Editing an antibody Fv against a DUF3343 domain-containing protein

The target was a DUF3343 domain-containing protein from Eubacteriales: MRKKELRVIVSFSTTTQAIAMEEAAVSEGLEGRLIPIPLQITADCGLAWSEPVRTKEVLEKVLEEKHLEYDRMTELVI

The starting Fv, numbered sequentially along each chain, was: VH: EVKLVESGGGLVQPGGSLKLSCAASGITVSDYLMSWVRQTPEKRLEWVAYITRREGYTYYPDTVKGRFTISRDNAKNSLYLQMSSLRSEDTAMYYCARDDYRYDGDAPFDVWGAGTTVTVSS VL: DIQMTQSPSSLSASLGGKVTITCKASQDIYNWLAWYQHKPGKGPRLLIQYSGILAPDIPSRFTGSGSGRDYSFSISNLEPEDIAIYYCLQSQDRATFGGGTQLEIK

Structure prediction before any mutation:
């Protein structure tokens, strides 16, 4: 269904973290979106943030500047 | 009908500065990732900066980082490229372009202006 | 950065004929490859996105295909207005273009 590409995937420990991420991302204008967590990733929350690789550096700035908590960040073809 | 019009190009000496403008109509520039792309005299295309939608985070390749600054004026619906410490290799036609990236249906650089020429020469 | 190697750098063909241009990426770009036409005095024009999807209002005589690192673009039924420089672009990461191909009609 969705076009495959290499994406930056941010996983979360809680749904609260995922929602906080989405709220900040919409406000800041990030290119990515929340998705169901890919099967390749084990995390406590079933939602993940998917970002284009070309804006990874912007994602990192937003995570740091807005003090957003997350589990980990990885690159994955999805 | 989306239209991008660049201006501000000209002849400048090495080490000099120049500010390019891109006036947009038919879109709100703060809703899109906007870029500057240049075409060298050898006809090579090179991306030189982008600014993200909304908050306007900026990013640059190493070739221009620290010398070029992309910015946006939302009230004027305009994009700018402030160039400083210009070198002869910065001689090019400069285009502004829209990158309407979304998770599905992405069309990179789907709208371009006609360009403005920058010549860096003694 | 991802390097794009475009071939040939120039070519000449007859009206009504067909030409093919290739681009090779230095790594997998997962079909995030676009093709542009550039004529003097105008900005580049998007022809094909995502390796093979026609942009709006582009005739079907323009085609693209490929996967992984290897991509190709063809123009069939060549017309005089096809004289231009053609570029590929990868958008999987920070944008990089192929070196361009000058098409002439003999």

All structures and binding effects described here were predicted by computation, and none was measured in a laboratory.

The first step changed heavy-chain arginine 53 to asparagine and tyrosine 103 to glutamate. Arg53 had hydrogen-bonded to the target backbone at Gly29 and Leu30, while Tyr103 had met target Arg2, Arg7 and Arg33. The pair was predicted to bind far worse than the start, which remained the reference, the best design so far. No reliable pose emerged, and neither edit could be singled out.

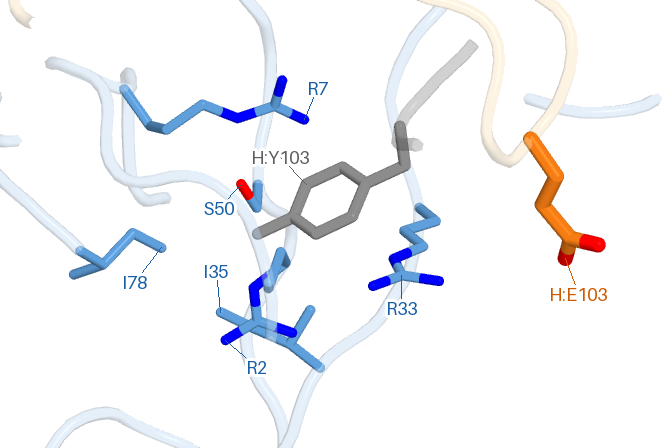
Heavy-chain tyrosine 103 (gray) to glutamate (orange), overlaid on the earlier pose, with target residues (blue) including Arg2, Arg7 and Arg33. Dashes in these pictures mark polar contacts in a single prediction; the discussion ignores those that don't recur across predictions.

Step two changed heavy-chain tyrosine 101 to phenylalanine. The tyrosine had hydrogen-bonded to target Glu5 and Arg7 and rested against Pro52 and Arg54. The calculation favored the edit, and it entered the reference. Phe101 lay against target Glu31, Arg54 and Thr55, suggesting that the site suited a ring without a polar hydroxyl to bury.

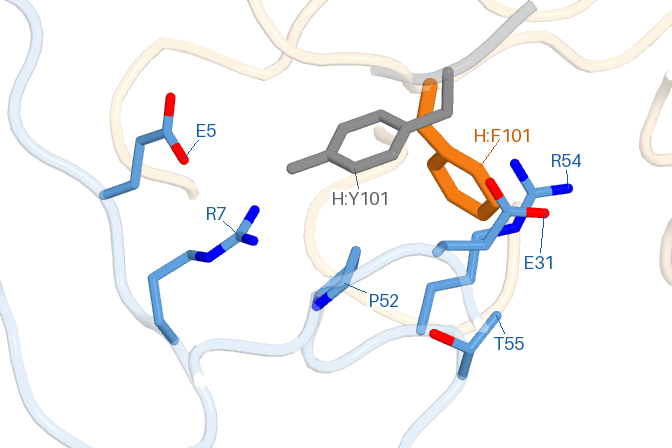
Heavy-chain tyrosine 101 to phenylalanine, with target Glu5, Arg7, Glu31, Pro52, Arg54 and Thr55.

Next came heavy-chain aspartate 106 to tyrosine, at a position with no consistent target contact. The predicted effect was positive, and the edit was carried forward. Tyr106 hydrogen-bonded to target Arg54, probably because the longer side chain could reach it.

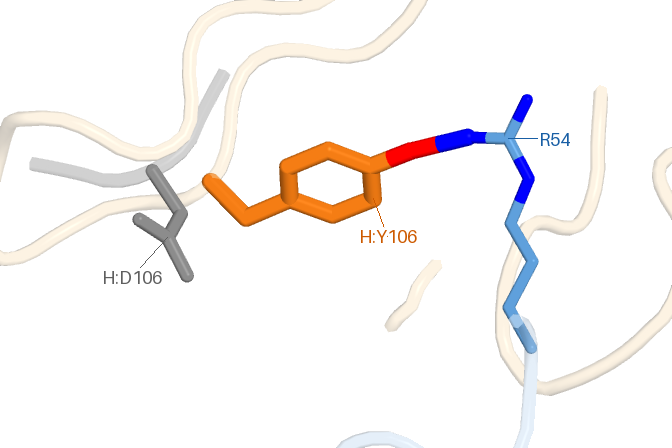
Heavy-chain aspartate 106 to tyrosine, beside target Arg54.

Step four changed heavy-chain tyrosine 57 to lysine. Tyr57 had hydrogen-bonded to target Glu28 and covered Val58, Lys61 and Val62 on a helix. The edit was predicted to be severely damaging. The variant could not be placed with confidence, but lysine plausibly covered the valines poorly and was repelled by target Lys61.

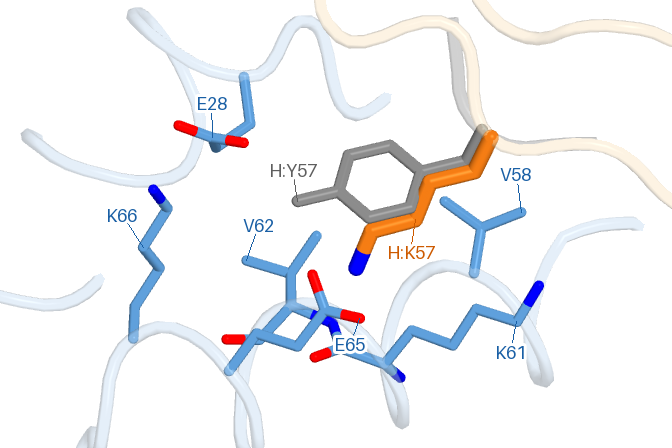
Heavy-chain tyrosine 57 to lysine, overlaid on the earlier pose near target Glu28, Val58, Lys61 and Val62.

The fifth step took heavy-chain tyrosine 59 to arginine, replacing a ring that leaned on target Glu57. This variant was inferior by the score. Arg59 formed a salt bridge with Glu57, but heavy-chain Thr58 lost a backbone hydrogen bond to target Lys61. Such losses may have outweighed the new charge pair.

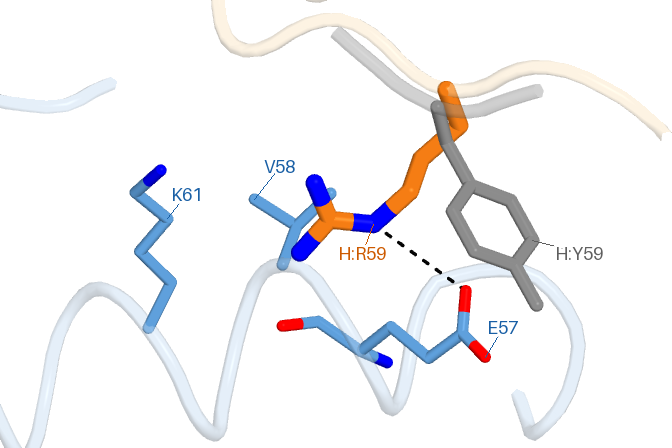
Heavy-chain tyrosine 59 to arginine, with target Glu57, Val58 and Lys61.

Step six changed light-chain tyrosine 30 to methionine. The ring had lain across target Glu5, Leu6 and Val77. The calculation strongly disfavored the edit. Met30 still reached Glu5 and Val77 but missed Leu6, so this strand surface seemed to need a broad, flat side chain.

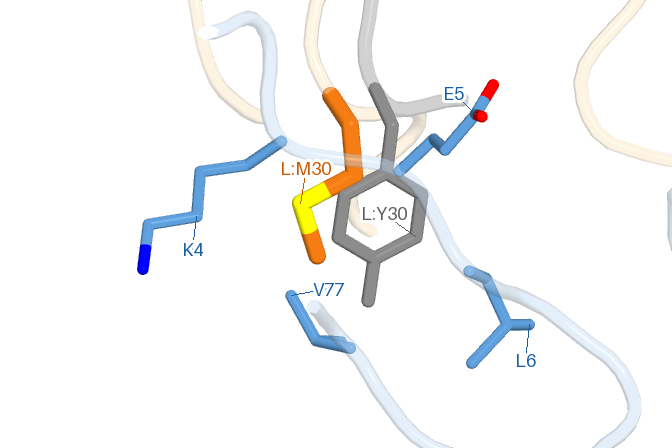
Light-chain tyrosine 30 to methionine, with target Glu5, Leu6 and Val77.

Step seven combined heavy-chain phenylalanine 101 to tyrosine with light-chain glutamine 92 to tyrosine. In the reference, Phe101 touched target Glu31 and Pro52, and Gln92 hydrogen-bonded to the target backbone at Leu6 and, through its own backbone, at Arg54. The predicted effect was strongly negative, with no dependable pose. Undoing step two probably contributed, though the share of each edit was unknown.

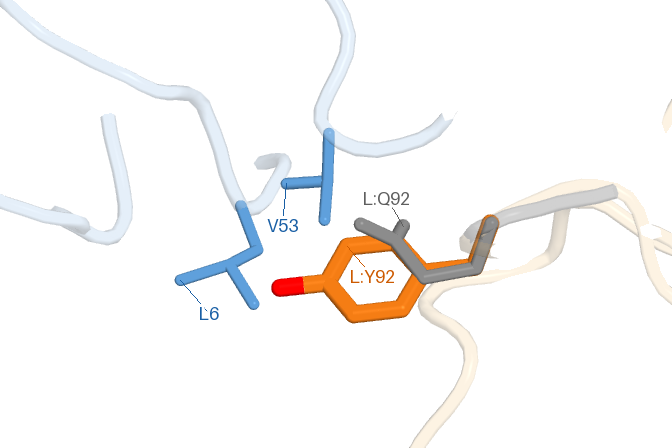
Light-chain glutamine 92 to tyrosine, overlaid on the earlier pose near target Leu6 and Val53.

In step eight, the edit was heavy-chain arginine 53 to histidine. Besides bonding to the target backbone at Gly29 and Leu30, Arg53 by then formed a salt bridge with Glu31. The variant was predicted to bind much worse. Its placement was uncertain, but histidine, shorter and mostly neutral, presumably lacked the reach and charge for this target loop.

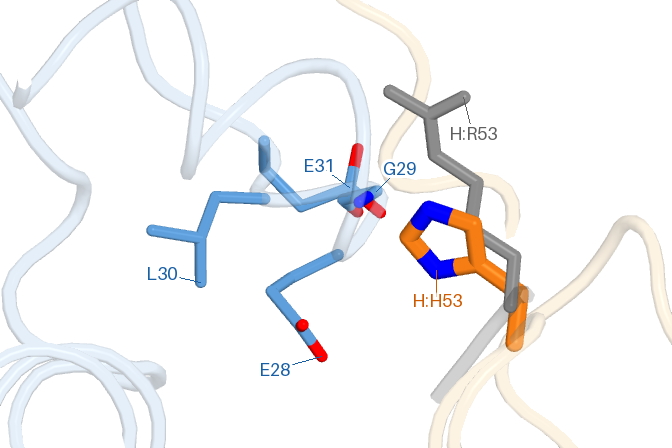
Heavy-chain arginine 53 to histidine, with target Glu28, Gly29, Leu30 and Glu31.

Step nine changed light-chain tyrosine 50 to isoleucine. Tyr50 had hydrogen-bonded to target Glu5. The calculation disfavored the edit. Ile50 touched target Lys3 instead, and its lack of a polar group for the glutamate was a likely cause.

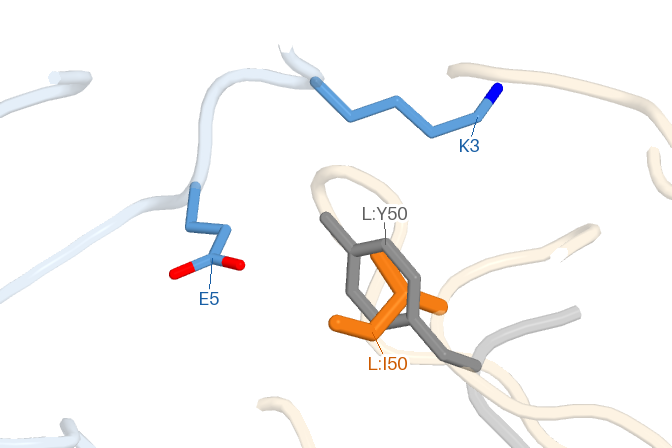
Light-chain tyrosine 50 to isoleucine, with target Lys3 and Glu5.

The tenth step changed heavy-chain phenylalanine 109 to asparagine, at a residue that only grazed target Arg54. The result was far inferior by the score and gave no trustworthy pose. Target contacts did not explain this, though the ring may have supported the heavy-chain CDR3 loop from within the antibody.

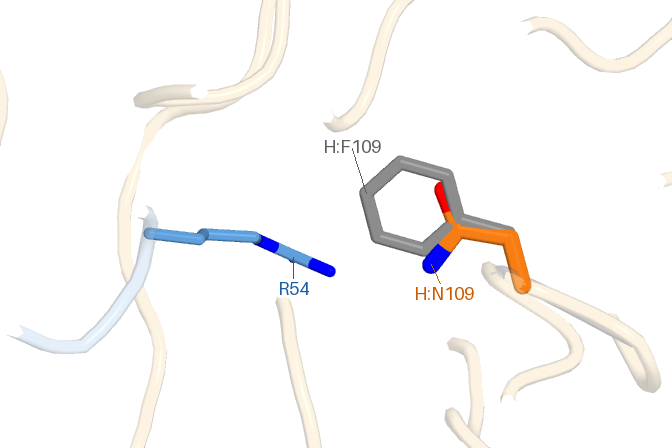
Heavy-chain phenylalanine 109 to asparagine, overlaid on the earlier pose near target Arg54.

Step eleven paired two heavy-chain edits, serine 35 to threonine and phenylalanine 101 to leucine. Ser35 had just brushed target Arg54, and Phe101 had met target Glu31 and Pro52. Together they were predicted to be very damaging. Thr35 made no lasting contact, Leu101 kept only Glu31, and heavy-chain Tyr50 lost its hydrogen bond to the target backbone. Either edit might have loosened the fit.

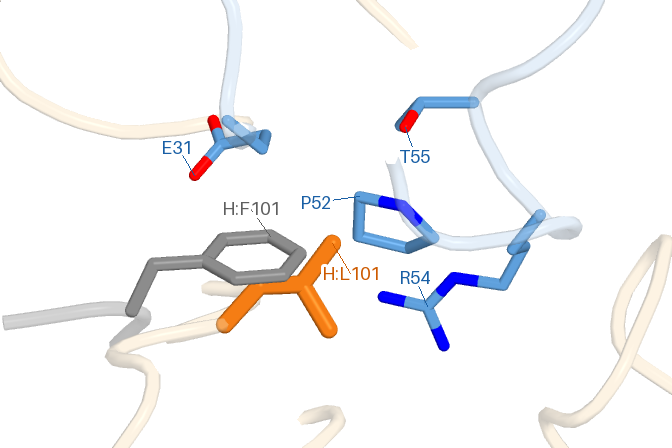
Heavy-chain phenylalanine 101 to leucine, with target Glu31, Pro52, Arg54 and Thr55.

Step twelve changed light-chain glutamine 92 to arginine and aspartate 93 to arginine. Gln92 had held the target backbone at Leu6 and Arg54, and Asp93 had touched target Val53. The pair was heavily disfavored by the calculation. Both arginines formed salt bridges with target Glu75, but the backbone bonds disappeared and Arg93 sat near the like-charged target Lys56, which probably cost more than the bridges returned.

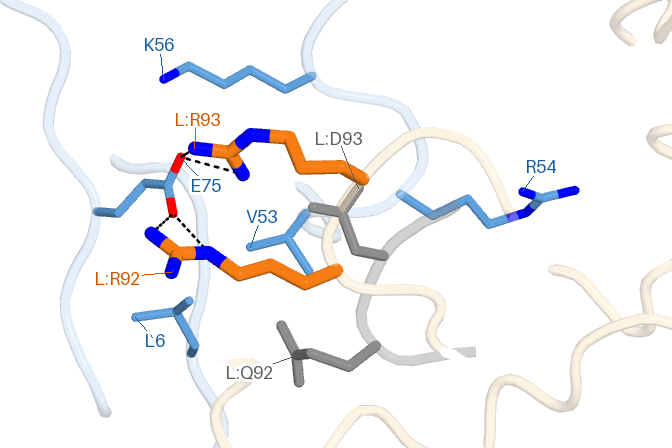
Light-chain glutamine 92 and aspartate 93 to arginine, with target Leu6, Val53, Arg54, Lys56 and Glu75.

Step thirteen changed light-chain glutamine 92 to aspartate, replacing the amide that bonded to the backbone of target Leu6. Predicted binding was far worse, and the pose was unresolved. Aspartate is shorter and its side chain cannot donate a hydrogen bond, so it likely could not keep that link.

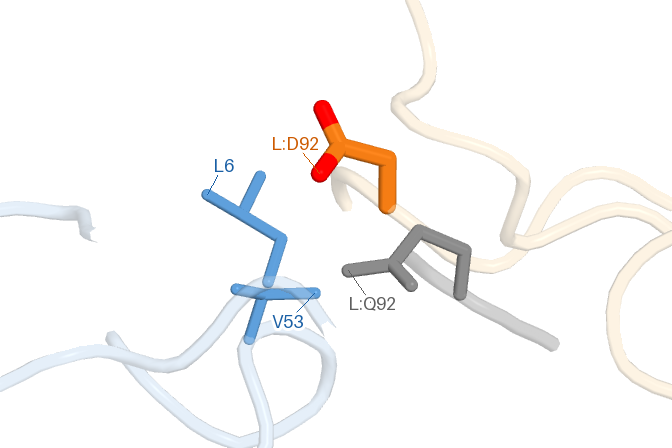
Light-chain glutamine 92 to aspartate, with target Leu6 and Val53.

Step fourteen joined heavy-chain glutamate 55 to serine with light-chain glutamine 92 to tyrosine. Glu55 had sat against target Glu28, another negative charge, while Gln92 had bonded to the target backbone. The predicted effect was negative. Ser55 hydrogen-bonded to the backbone of Glu28, and Tyr92 traded the backbone bonds for contacts with target Val53 and Glu75. Heavy-chain Tyr50 also let go of target Arg54 and Val58, suggesting an unhelpful shift of the interface.

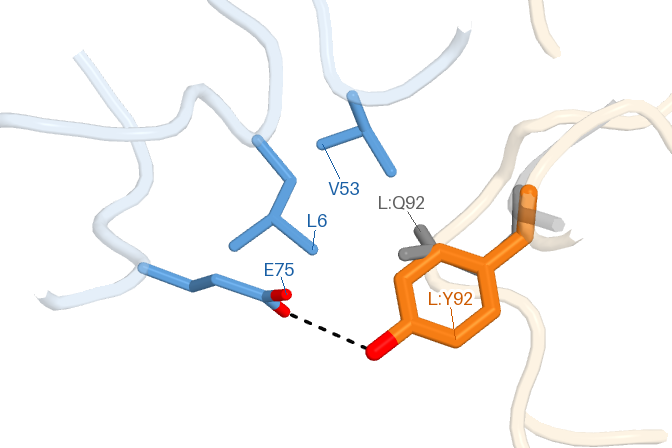
Light-chain glutamine 92 to tyrosine, with the earlier binder overlaid on the new pose near target Leu6, Val53 and Glu75.

The fifteenth step took heavy-chain tyrosine 50 to aspartate. Tyr50 had hydrogen-bonded to the backbone of target Arg54 and pressed against Val58. By the score, the variant was greatly inferior. No convincing pose was found, but a short, charged side chain could probably neither reach that backbone nor cover the valine.

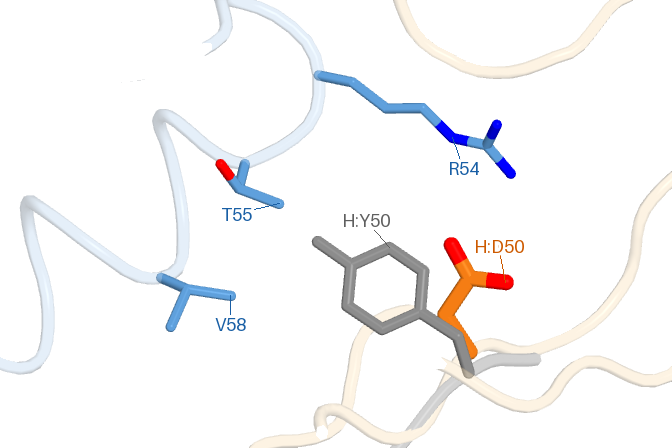
Heavy-chain tyrosine 50 to aspartate, with target Arg54, Thr55 and Val58.

Step sixteen changed heavy-chain tyrosine 50 to valine and phenylalanine 101 to leucine. The first ring had contacted target Arg54 and Val58, the second Glu31 and Pro52. The calculation strongly disfavored the pair and left its position uncertain. Two smaller aliphatic side chains may have underfilled the interface, although their effects could not be separated.

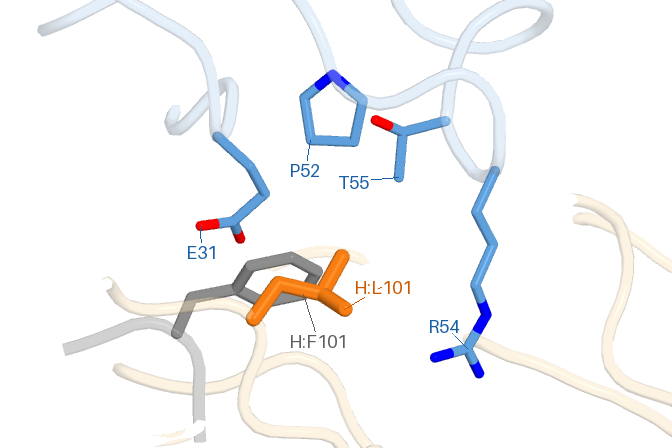
Heavy-chain phenylalanine 101 to leucine, overlaid on the earlier pose near target Glu31, Pro52, Arg54 and Thr55.

Step seventeen changed heavy-chain arginine 54 to isoleucine and glutamate 55 to serine. The arginine had touched target Gly29, and the glutamate had lain beside target Glu28. The pair was predicted to be advantageous and became the reference. Ile54 rested on target Glu28 and Gly29, while Ser55 hydrogen-bonded to both the backbone and side chain of Glu28. Relief of charge repulsion probably helped, but neither edit was tested alone.

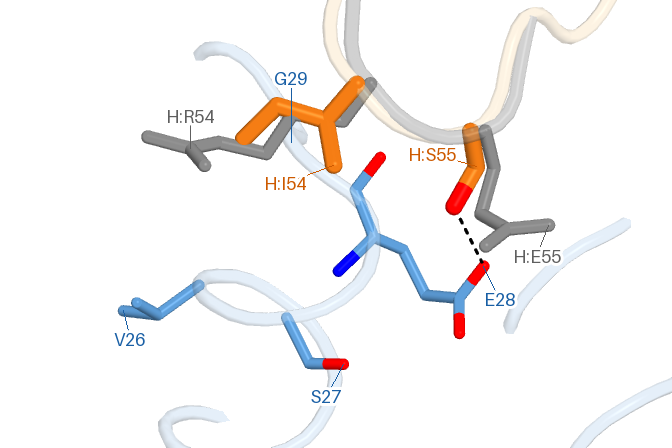
Heavy-chain arginine 54 to isoleucine and glutamate 55 to serine, with target Val26, Ser27, Glu28 and Gly29.

The best design overall carried heavy-chain Ile54, Ser55, Phe101 and Tyr106, and was predicted to bind far better than the start, with a confidently modelled interface: VH: EVKLVESGGGLVQPGGSLKLSCAASGITVSDYLMSWVRQTPEKRLEWVAYITRISGYTYYPDTVKGRFTISRDNAKNSLYLQMSSLRSEDTAMYYCARDDFRYDGYAPFDVWGAGTTVTVSS VL: DIQMTQSPSSLSASLGGKVTITCKASQDIYNWLAWYQHKPGKGPRLLIQYSGILAPDIPSRFTGSGSGRDYSFSISNLEPEDIAIYYCLQSQDRATFGGGTQLEIK

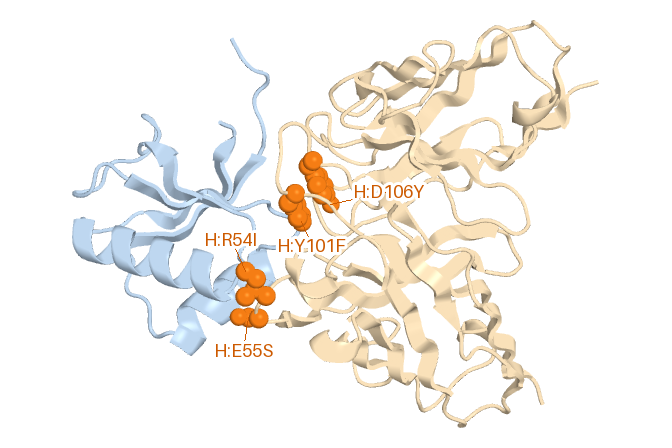
The final complex, with the target pale blue, the binder pale orange and the side chains that differ from the start as orange spheres.

The predictions favored a binder that laid aromatic rings on the target's small nonpolar patches: heavy-chain Tyr50 and Tyr57 on the helix around Val58, with Tyr59 alongside, heavy-chain Phe101 by Pro52, and light-chain Tyr30 over Leu6 and Val77. They also favored hydrogen bonds to the target backbone from heavy-chain Tyr50 and Arg53 and light-chain Gln92. Among the target's charged residues, Glu31 paired with heavy-chain Arg53, Arg54 with heavy-chain Asp99, and Glu5 with light-chain Tyr50. Near target Glu28, the uncharged heavy-chain pair Ile54 and Ser55 was preferred. Tyrosine was favored at heavy-chain position 106, although its hydrogen bond was not among the final contacts.

By the same predictions, the edits to avoid were replacing interface rings with aliphatic or charged side chains, shortening heavy-chain Arg53, giving up backbone hydrogen bonds for new salt bridges, and removing the ring of heavy-chain Phe109, however little of the target it touched.